The target is the HPr-rel-A system PqqD family protein from Rhodoferax koreense, and its sequence, which may be one domain of the protein, is: MSLWSRAGSGEHVYREWPDEDHAVVYDAASGSTHLVELLGMEVLQLLESSPRTPAEIAEVLAARFDEQDGPAIVEYIKTTLLQLQDAGLVVSKSL
The binder is an 88-residue minibinder, and its starting sequence is: DNFIFSLKLIYNDNGELESAEFSGALDGEPESIKKLQSKIVEAYQDLLNALLNGVPDAQVRANFRRFLELGKEYIKKVAKLKAKLAAQ

A model of the two together, with the target as the first chain:
Amino acid sequence: MSLWSRAGSGEHVYREWPDEDHAVVYDAASGSTHLVELLGMEVLQLLESSPRTPAEIAEVLAARFDEQDGPAIVEYIKTTLLQLQDAGLVVSKSL
Amino acid sequence: DNFIFSLKLIYNDNGELESAEFSGALDGEPESIKKLQSKIVEAYQDLLNALLNGVPDAQVRANFRRFLELGKEYIKKVAKLKAKLAAQ
């Protein structure tokens, strides 16, 4: 089980537009800019307020998925989190 | 697959662009990818300048679309090259 949070204490500046499938995120702490798919952007936004487990994130975002896909949703969220971690946007802590 | 495209510009002490770090970059990338990287840096600088100077949202969005389309092309080309190298 892992608890995920935003990386660093810096502000993330972002822009998103209707009808676009990506958003742009600027991470002031790293100086990096990222093109992030909308699911990843929603994950980042959920983590603004508090750390969460993949199951907790999947629960909040469940309305975007078919109800029968529950375990697959959690695995998809884990994959998204790993990509965000590779980009330096999130970190994890083992519980 | 879901990809996050990331770019970081590195400036020297004089404020001049020294290099760019691209997500998924490979050693010895083909010239076509290097040319694409140069276009992406230019599009990114245009987007960043638009964001920082408070230009109308329509201009920011136009710059974003150019940056996004180039970034998507880069992701596809790098993925194809990685698959080709893995098959060797």
């Amino acid at each position: 089980m892992s608890l995920w949070s935003r990386a660093g204490s810096g502000e993330h500046v972002y822009r998103e537009w209707p009808d676009e499938d990506h958003a742009v995120v600027y991470d002031a702490a790293s100086g990096s800019t990222h093109l992030v798919e909308l699911l990843g952007m929603e994950v980042l936004q959920l983590l603004e307020s508090s750390p969460r487990t993949p199951a907790e994130i999947a629960e909040v975002l469940a309305a975007r998925f078919d109800e029968q896909d529950g375990p697959a949703i959690v695995e998809y969220i884990k994959t998204t989190l790993l990509q965000l971690q590779d980009a330096g946007l999130v970190v994890s802590k083992s519980l | 697959d879901n990809f996050i495209f990331s770019l970081k510009l590195i400036y020297n002490d004089n404020g001049e662009l020294e290099s760019a770090e691209f997500s998924g970059a490979l050693d010895g990338e083909p010239e076509s990818i290097k040319k694409l990287q140069s276009k992406i840096v230019e599009a990114y600088q245009d987007l960043l300048n638009a964001l920082l100077n408070g230009v109308p949202d329509a201009q920011v969005r136009a710059n974003f679309r150019r940056f996004l389309e180039l970034g998507k092309e880069y992701i596809k080309k790098v993925a194809k090259l990685k698959a080709k190298l893995a098959a060797q």
The structures and the effects on binding given here were all predicted, by scoring interfaces that a model generated, and none was measured.

Trial 1 applies S6P + L68M to the starting design, which serves as the running best. Binder Ser6, in the first strand, hydrogen-bonds to target His34 and lies against it. Binder Leu68, in the second helix, packs against target His22 and Leu35. Binding to the target under S6P + L68M is predicted to be impaired, so the running best stands. The model does not place either new side chain reliably, so no new contacts can be described. One plausible factor is that proline has no side-chain hydroxyl with which to replace serine's hydrogen bond.

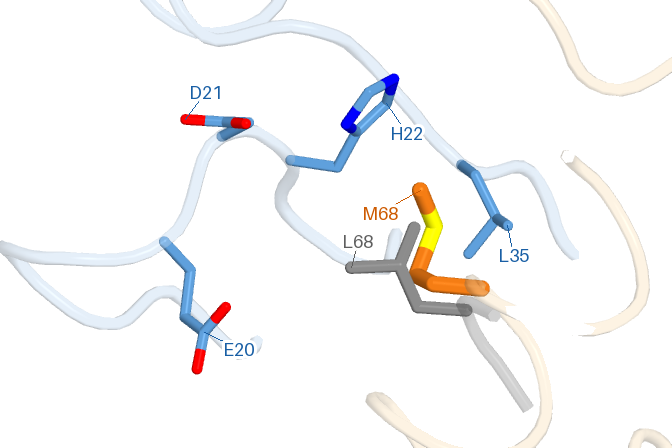
Close-up of L68M, with the old side chain in gray, the new one in orange and target residues Glu20, Asp21, His22 and Leu35 in blue. Here and below, any dashes link polar atoms that lie close in one sampled model; some don't hold up in repeat predictions, and the text doesn't count them.

Trial 2 applies F5Y + K8E + L47F to the same design. Binder Phe5, in the N-terminal loop, shares a backbone-to-backbone hydrogen bond with target Leu35 and covers that residue with its ring. The side chain of binder Lys8, in the first strand, hydrogen-bonds to the backbone of target Ser30 and packs on Ser32. Binder Leu47, in the first helix, only grazes target Val24. When F5Y + K8E + L47F is applied, contact with the target should weaken greatly, and the swaps are dropped. The predicted interface is too uncertain to read contact by contact. K8E reverses a charge, which may contribute, but the three swaps cannot be separated.

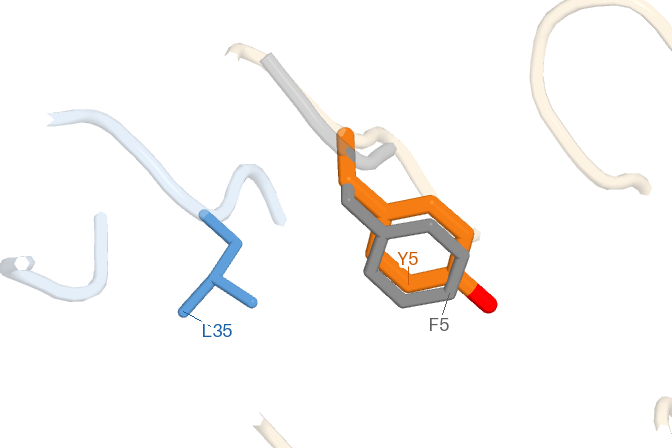
Close-up of F5Y beside target residue Leu35.

Trial 3 applies K8E + L47Q + L68A, again to the starting design. The old residues are those already met: binder Lys8 at target Ser30 and Ser32, binder Leu47 lightly at Val24, and binder Leu68 on His22 and Leu35. Under K8E + L47Q + L68A, binding to the target is predicted to be worse, and the running best is kept. Glu8 now makes only slight contact with target Ser30, Gly31 and Ser32, while Gln47 still just brushes Val24. Ala68 keeps Leu35 but loses His22, and the neighboring binder Phe67 also comes away from Leu35. The small alanine probably leaves part of this nonpolar patch uncovered.

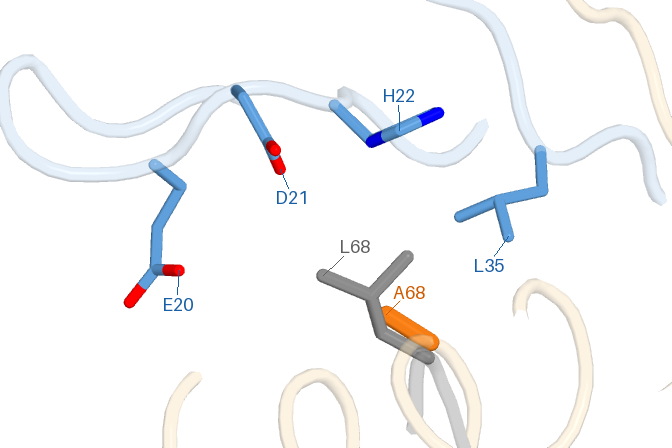
Close-up of L68A, with target residues Glu20, Asp21, His22 and Leu35.

Trial 4 applies S6N + L51F + L68F. Binder Ser6 bonds to target His34, binder Leu51 in the first helix packs on Arg15, and binder Leu68 sits on His22 and Leu35. After S6N + L51F + L68F, the binder likely binds much more loosely, and none of the three is carried forward. The new side chains have no dependable modelled positions. All three are bulkier than those they replace, so crowding is possible, though the contacts cannot confirm it.

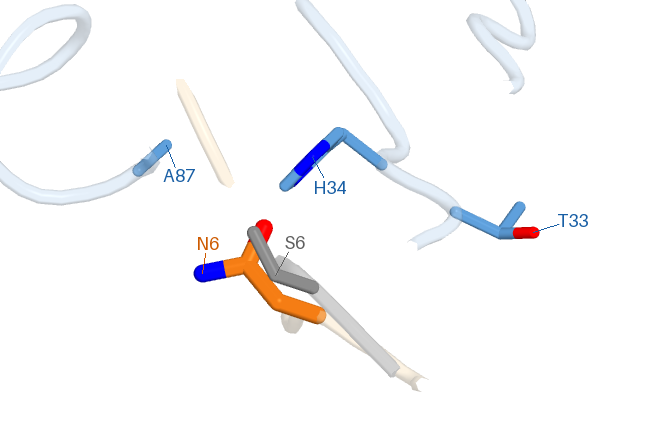
Close-up of S6N, with target residues Thr33, His34 and Ala87.

Trial 5 applies F3Q + F5M. Binder Phe3, in the N-terminal loop, lightly touches target His22, Leu35, Glu37 and Gln83. Binder Phe5 packs on Leu35 and pairs with it through the backbone. Versus the running best, the F3Q + F5M variant is probably the stronger binder, and it becomes the new running best. Gln3 still skims Leu35 and Gln83, and Met5 keeps both of phenylalanine's interactions with Leu35. Binder Ile4 gains contact with target Ala87, and binder Lys72 with His22, while binder Leu51 loses Arg15. Methionine is also nonpolar, which may be why position 5 tolerates it; neither swap can be credited alone.

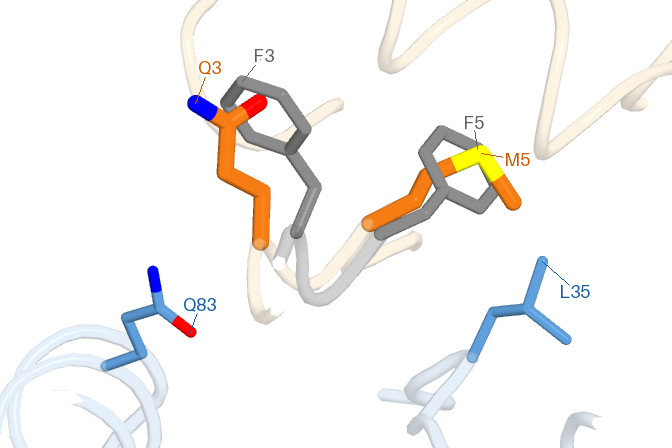
Close-up of F5M and F3Q, with target residues Leu35 and Gln83.

Trial 6 applies N2D + M5R + R65K to this updated design. Binder Asn2 has no steady target contact here, binder Met5 covers Leu35, and binder Arg65, in the second helix, forms a salt bridge with target Glu20. Binding to the target under N2D + M5R + R65K is predicted to be severely impaired, so the running best remains. Lys65 preserves the salt bridge, and Arg5 keeps both the backbone bond and the packing on Leu35. Elsewhere, binder Lys8 lets go of target Ser30 and Ser32. A charged side chain against leucine is probably a poor match, though the other swaps may share the cost.

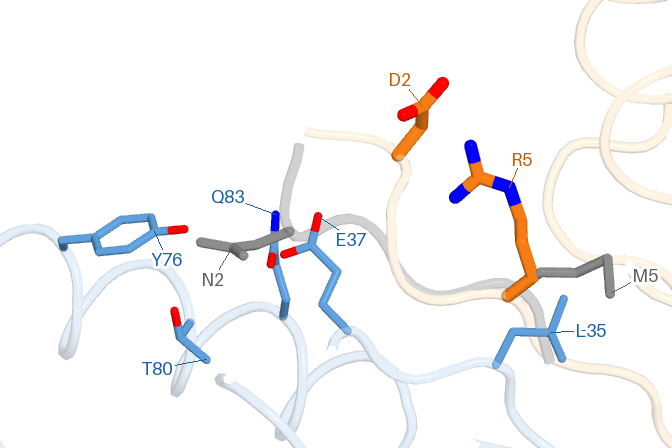
Close-up of M5R and N2D, with target residues Leu35, Glu37, Tyr76, Thr80 and Gln83.

Trial 7 applies R61Y + K72T, both in the second helix. Binder Arg61 packs on target Trp17, hydrogen-bonds to the backbone of Pro18 and forms a salt bridge with Glu20. Binder Lys72 forms a salt bridge with Asp21 and packs on His22. When R61Y + K72T is applied, contact with the target should persist at about the same strength, so the running best is left as it was. Tyr61 stays on Trp17 and both packs on and hydrogen-bonds to Glu20; Thr72 merely grazes His22 and Leu35. Tyrosine's ring and hydroxyl may make up for the lost charge pairing.

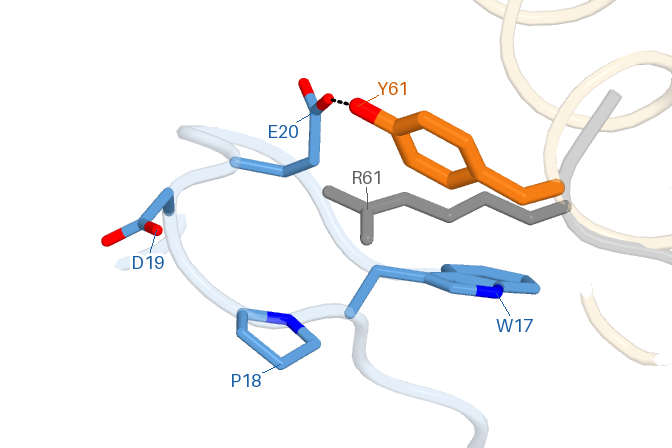
Close-up of R61Y, with target residues Trp17, Pro18, Asp19 and Glu20.

Trial 8 applies I4V + L7V. Binder Ile4, in the N-terminal loop, packs on target Gln83, Leu84 and Ala87. Binder Leu7, in the first strand, pairs with target Thr33 through backbone atoms. Under I4V + L7V, binding to the target is predicted to be far worse, and both swaps are discarded. Val4 retains Gln83 and Ala87 but loses Leu84, while Val7 keeps its backbone bond. Valine's shorter side chain may account for the lost Leu84 contact, yet that seems a small change for so large a predicted drop.

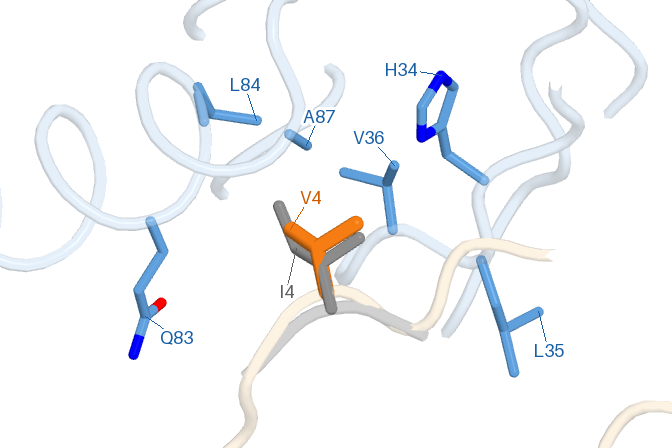
Close-up of I4V, with target residues His34, Leu35, Val36, Gln83, Leu84 and Ala87.

Trial 9 applies F64V + F67M in the second helix. Binder Phe64 packs on target Trp17, Glu20 and Val24, and binder Phe67 packs on Val24. After F64V + F67M, the binder likely binds far more loosely, and the running best is unchanged. Val64 holds on to Trp17 alone, and Met67 makes just a light contact with Leu35. Losing the large aromatic ring at position 64 probably uncovers much of this surface, though F67M changes the same region.

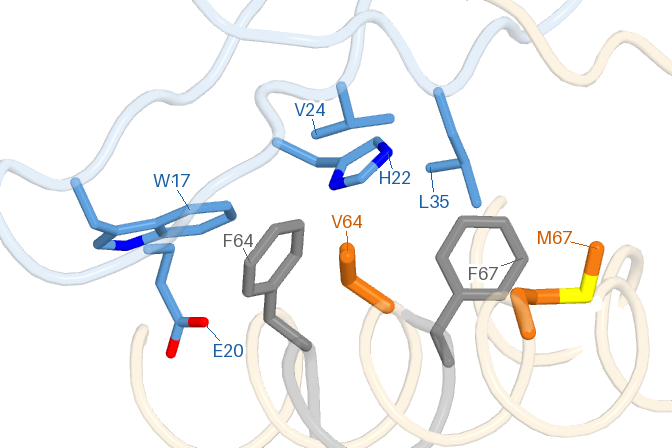
Close-up of F64V and F67M, with target residues Trp17, Glu20, His22, Val24 and Leu35.

Trial 10 applies L7R + R61F + R65I. Binder Leu7 pairs with target Thr33 through the backbone, binder Arg61 engages Trp17, Pro18 and Glu20, and binder Arg65 forms a salt bridge with Glu20. Versus the running best, the L7R + R61F + R65I variant is probably much the weaker binder, and it is not kept. Its interface is not modelled with enough certainty to list contacts. R61F and R65I remove two positive charges that face Glu20, a likely but unproven part of the loss.

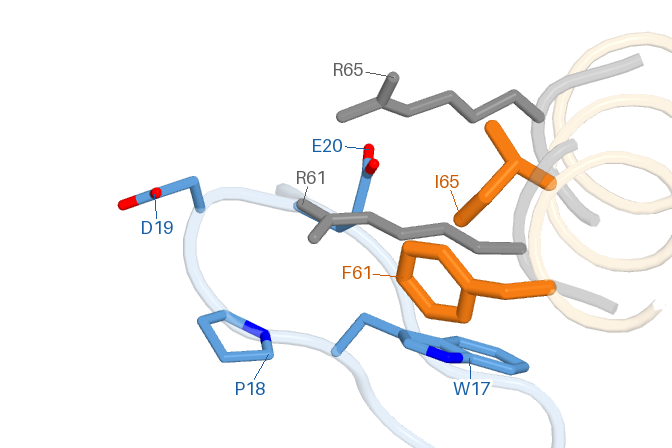
Close-up of R61F and R65I, laid onto the earlier design's pose, with target residues Trp17, Pro18, Asp19 and Glu20.

Trial 11 applies R65Y + F67V + L68N. Binder Arg65 forms its salt bridge with target Glu20, binder Phe67 packs on Val24, and binder Leu68 packs on His22 and Leu35. Binding to the target under R65Y + F67V + L68N is predicted to be drastically impaired, and the running best holds. Tyr65 finds no lasting target contact, Val67 lightly touches Leu35, and Asn68 stays on Leu35 but leaves His22. The loss of charge pairing with Glu20 is one probable cause among three simultaneous swaps.

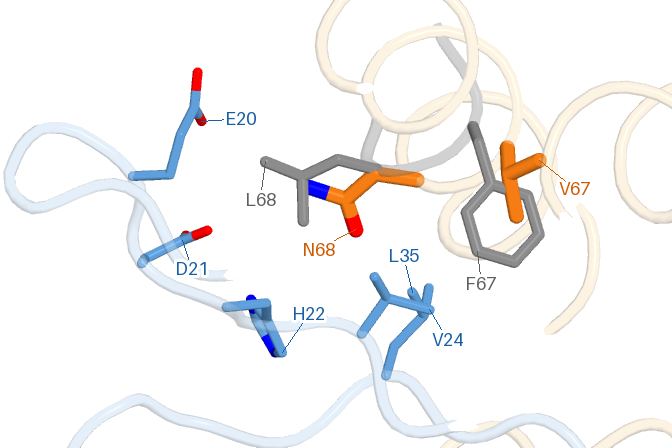
Close-up of L68N and F67V, with target residues Glu20, Asp21, His22, Val24 and Leu35.

Trial 12 applies M5F + R61K + K72M. Binder Met5 covers target Leu35, binder Arg61 engages Trp17, Pro18 and Glu20, and binder Lys72 contacts Asp21 and His22. When M5F + R61K + K72M is applied, contact with the target should strengthen, and all three swaps enter the running best. Phe5 keeps the backbone bond and the packing on Leu35. Lys61 packs on Trp17 and Glu20 and forms salt bridges with both Asp19 and Glu20. Met72 gives up the Asp21 salt bridge and packs on Leu35 instead, a plausible gain because both side chains are nonpolar.

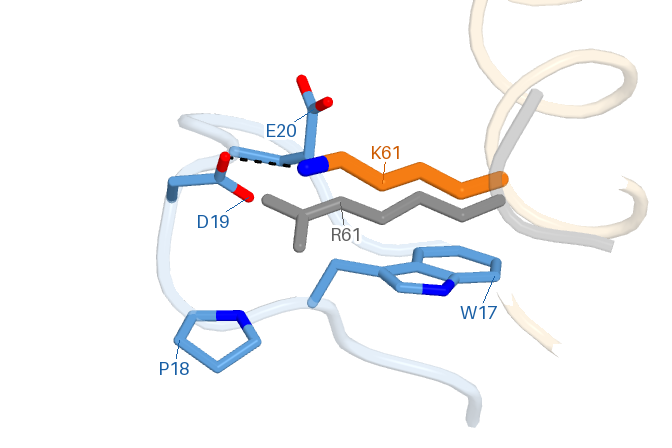
Close-up of R61K, with target residues Trp17, Pro18, Asp19 and Glu20.

Trial 13 applies L7I + F64N to the new running best. Binder Leu7 has its backbone bond to target Thr33, and binder Phe64 packs on Trp17, Glu20, His22 and Val24. Under L7I + F64N, binding to the target is predicted to be far worse, and neither swap is retained. Ile7 keeps the backbone bond, but Asn64 reaches only Trp17 and Val24. Binder Lys61 also loses its salt bridge with Glu20, and binder Met72 its packing on Leu35. A small polar side chain probably fills the phenylalanine's place poorly.

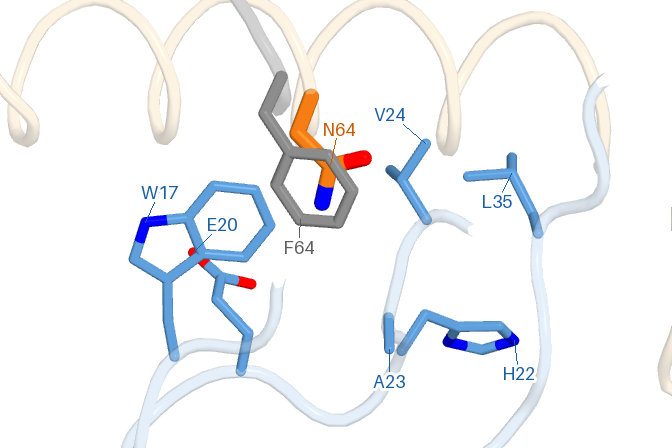
Close-up of F64N, with target residues Trp17, Glu20, His22, Ala23, Val24 and Leu35.

Trial 14 applies D1S + L51Y. Binder Asp1, at the N-terminus, has no steady target contact, and binder Leu51 barely reaches target Arg15. After D1S + L51Y, the binder likely binds tighter, and both swaps are carried forward. Ser1 still makes no steady contact, and Tyr51 only brushes Val13 and Arg15. These contacts do not explain the predicted gain.

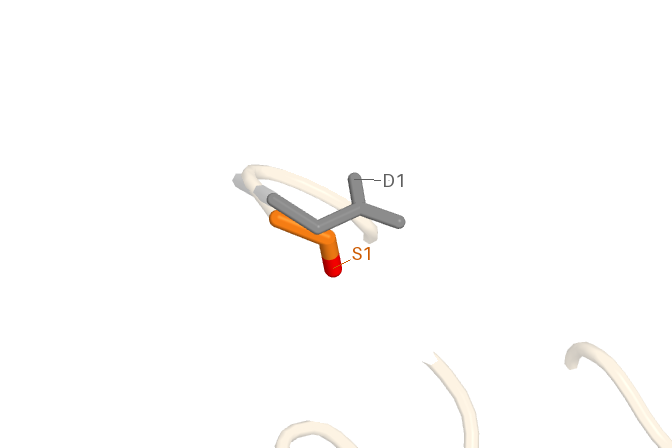
Close-up of D1S, where no target residue is close enough to be drawn.

Trial 15 applies I4T + L68P. Binder Ile4 packs on target Gln83, Leu84 and Ala87, and binder Leu68 on His22 and Leu35. Versus the running best, the I4T + L68P variant is probably far the weaker binder, so the design stays as it was. Neither new side chain is placed reliably. Proline tends to disrupt helices, and position 68 lies within one, which may matter here.

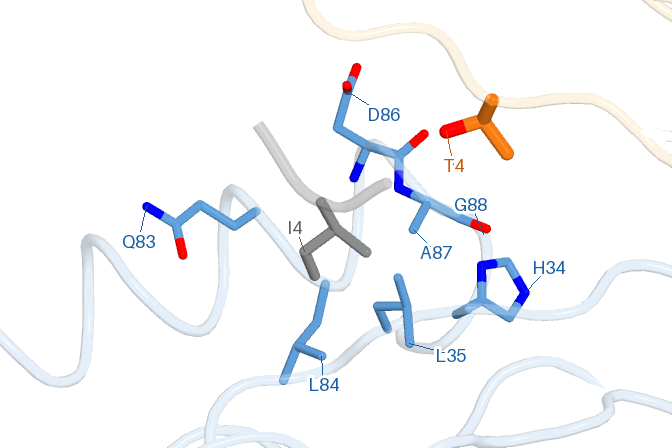
Close-up of I4T, laid onto the earlier design's pose, with target residues His34, Leu35, Gln83, Leu84, Asp86, Ala87 and Gly88.

Trial 16 applies F5N + F64M. Binder Phe5 packs on target Leu35, and binder Phe64 on Trp17, Glu20, His22 and Val24. Binding to the target under F5N + F64M is predicted to be badly impaired, and the swaps are rejected. The modelled contacts are too uncertain to compare. Both swaps remove an aromatic ring, and F5N also puts a polar group beside leucine, so lost nonpolar cover is a reasonable guess.

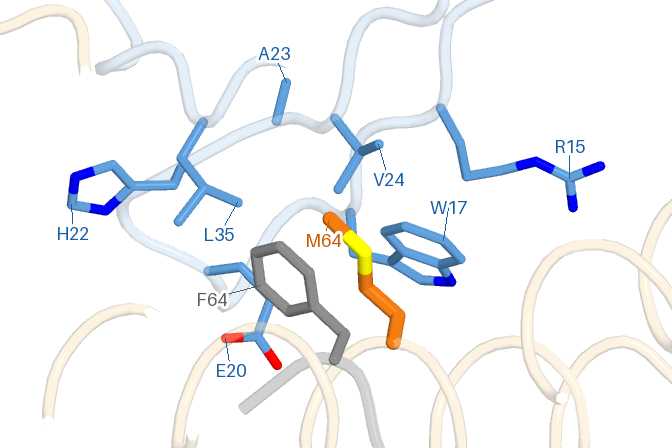
Close-up of F64M, with target residues Arg15, Trp17, Glu20, His22, Ala23, Val24 and Leu35.

The overall best is therefore the design from trial 14, predicted to bind far better than the start. It carries D1S, F3Q, L51Y, R61K and K72M, with position 5 back to phenylalanine: SNQIFSLKLIYNDNGELESAEFSGALDGEPESIKKLQSKIVEAYQDLLNAYLNGVPDAQVKANFRRFLELGMEYIKKVAKLKAKLAAQ

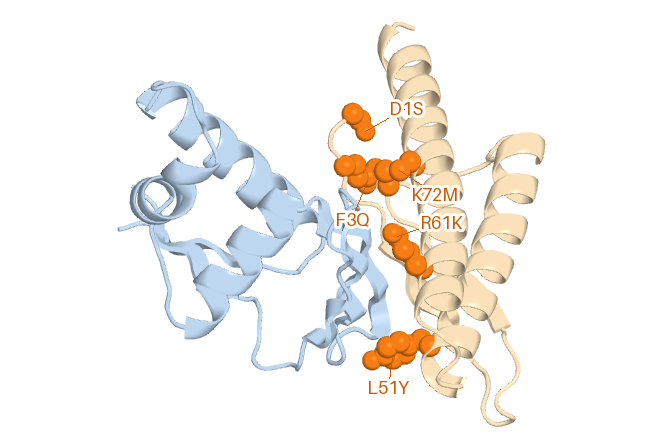
The whole final complex, with the target in pale blue, the binder in pale orange and the side chains that differ from the start as orange spheres.

Taken together, the predictions favor a binder that covers the target's nonpolar surface and answers its acidic loop with positive charge. Most swaps were tested in company, so these lessons are tentative. Binder position 64 appears to need phenylalanine against Trp17, Glu20, His22 and Val24, since every set containing valine, asparagine or methionine there fared far worse. Position 68 favors leucine on His22 and Leu35; no set with a replacement did better. Position 5 wants a nonpolar side chain on Leu35, either phenylalanine or methionine, and position 4 favors isoleucine near Gln83, Leu84 and Ala87. Near Asp19 and Glu20, position 61 suits lysine or arginine, with tyrosine perhaps workable, while arginine is the safest choice at position 65. In the first strand, the predictions favor keeping Ser6 by His34, Leu7 by Thr33 and Lys8 by Ser30. Position 72 seems able to do without its charge. What to avoid is polar or shortened side chains at 4 and 64, polar or charged ones at 5, glutamate at 8, and proline at 6 or 68.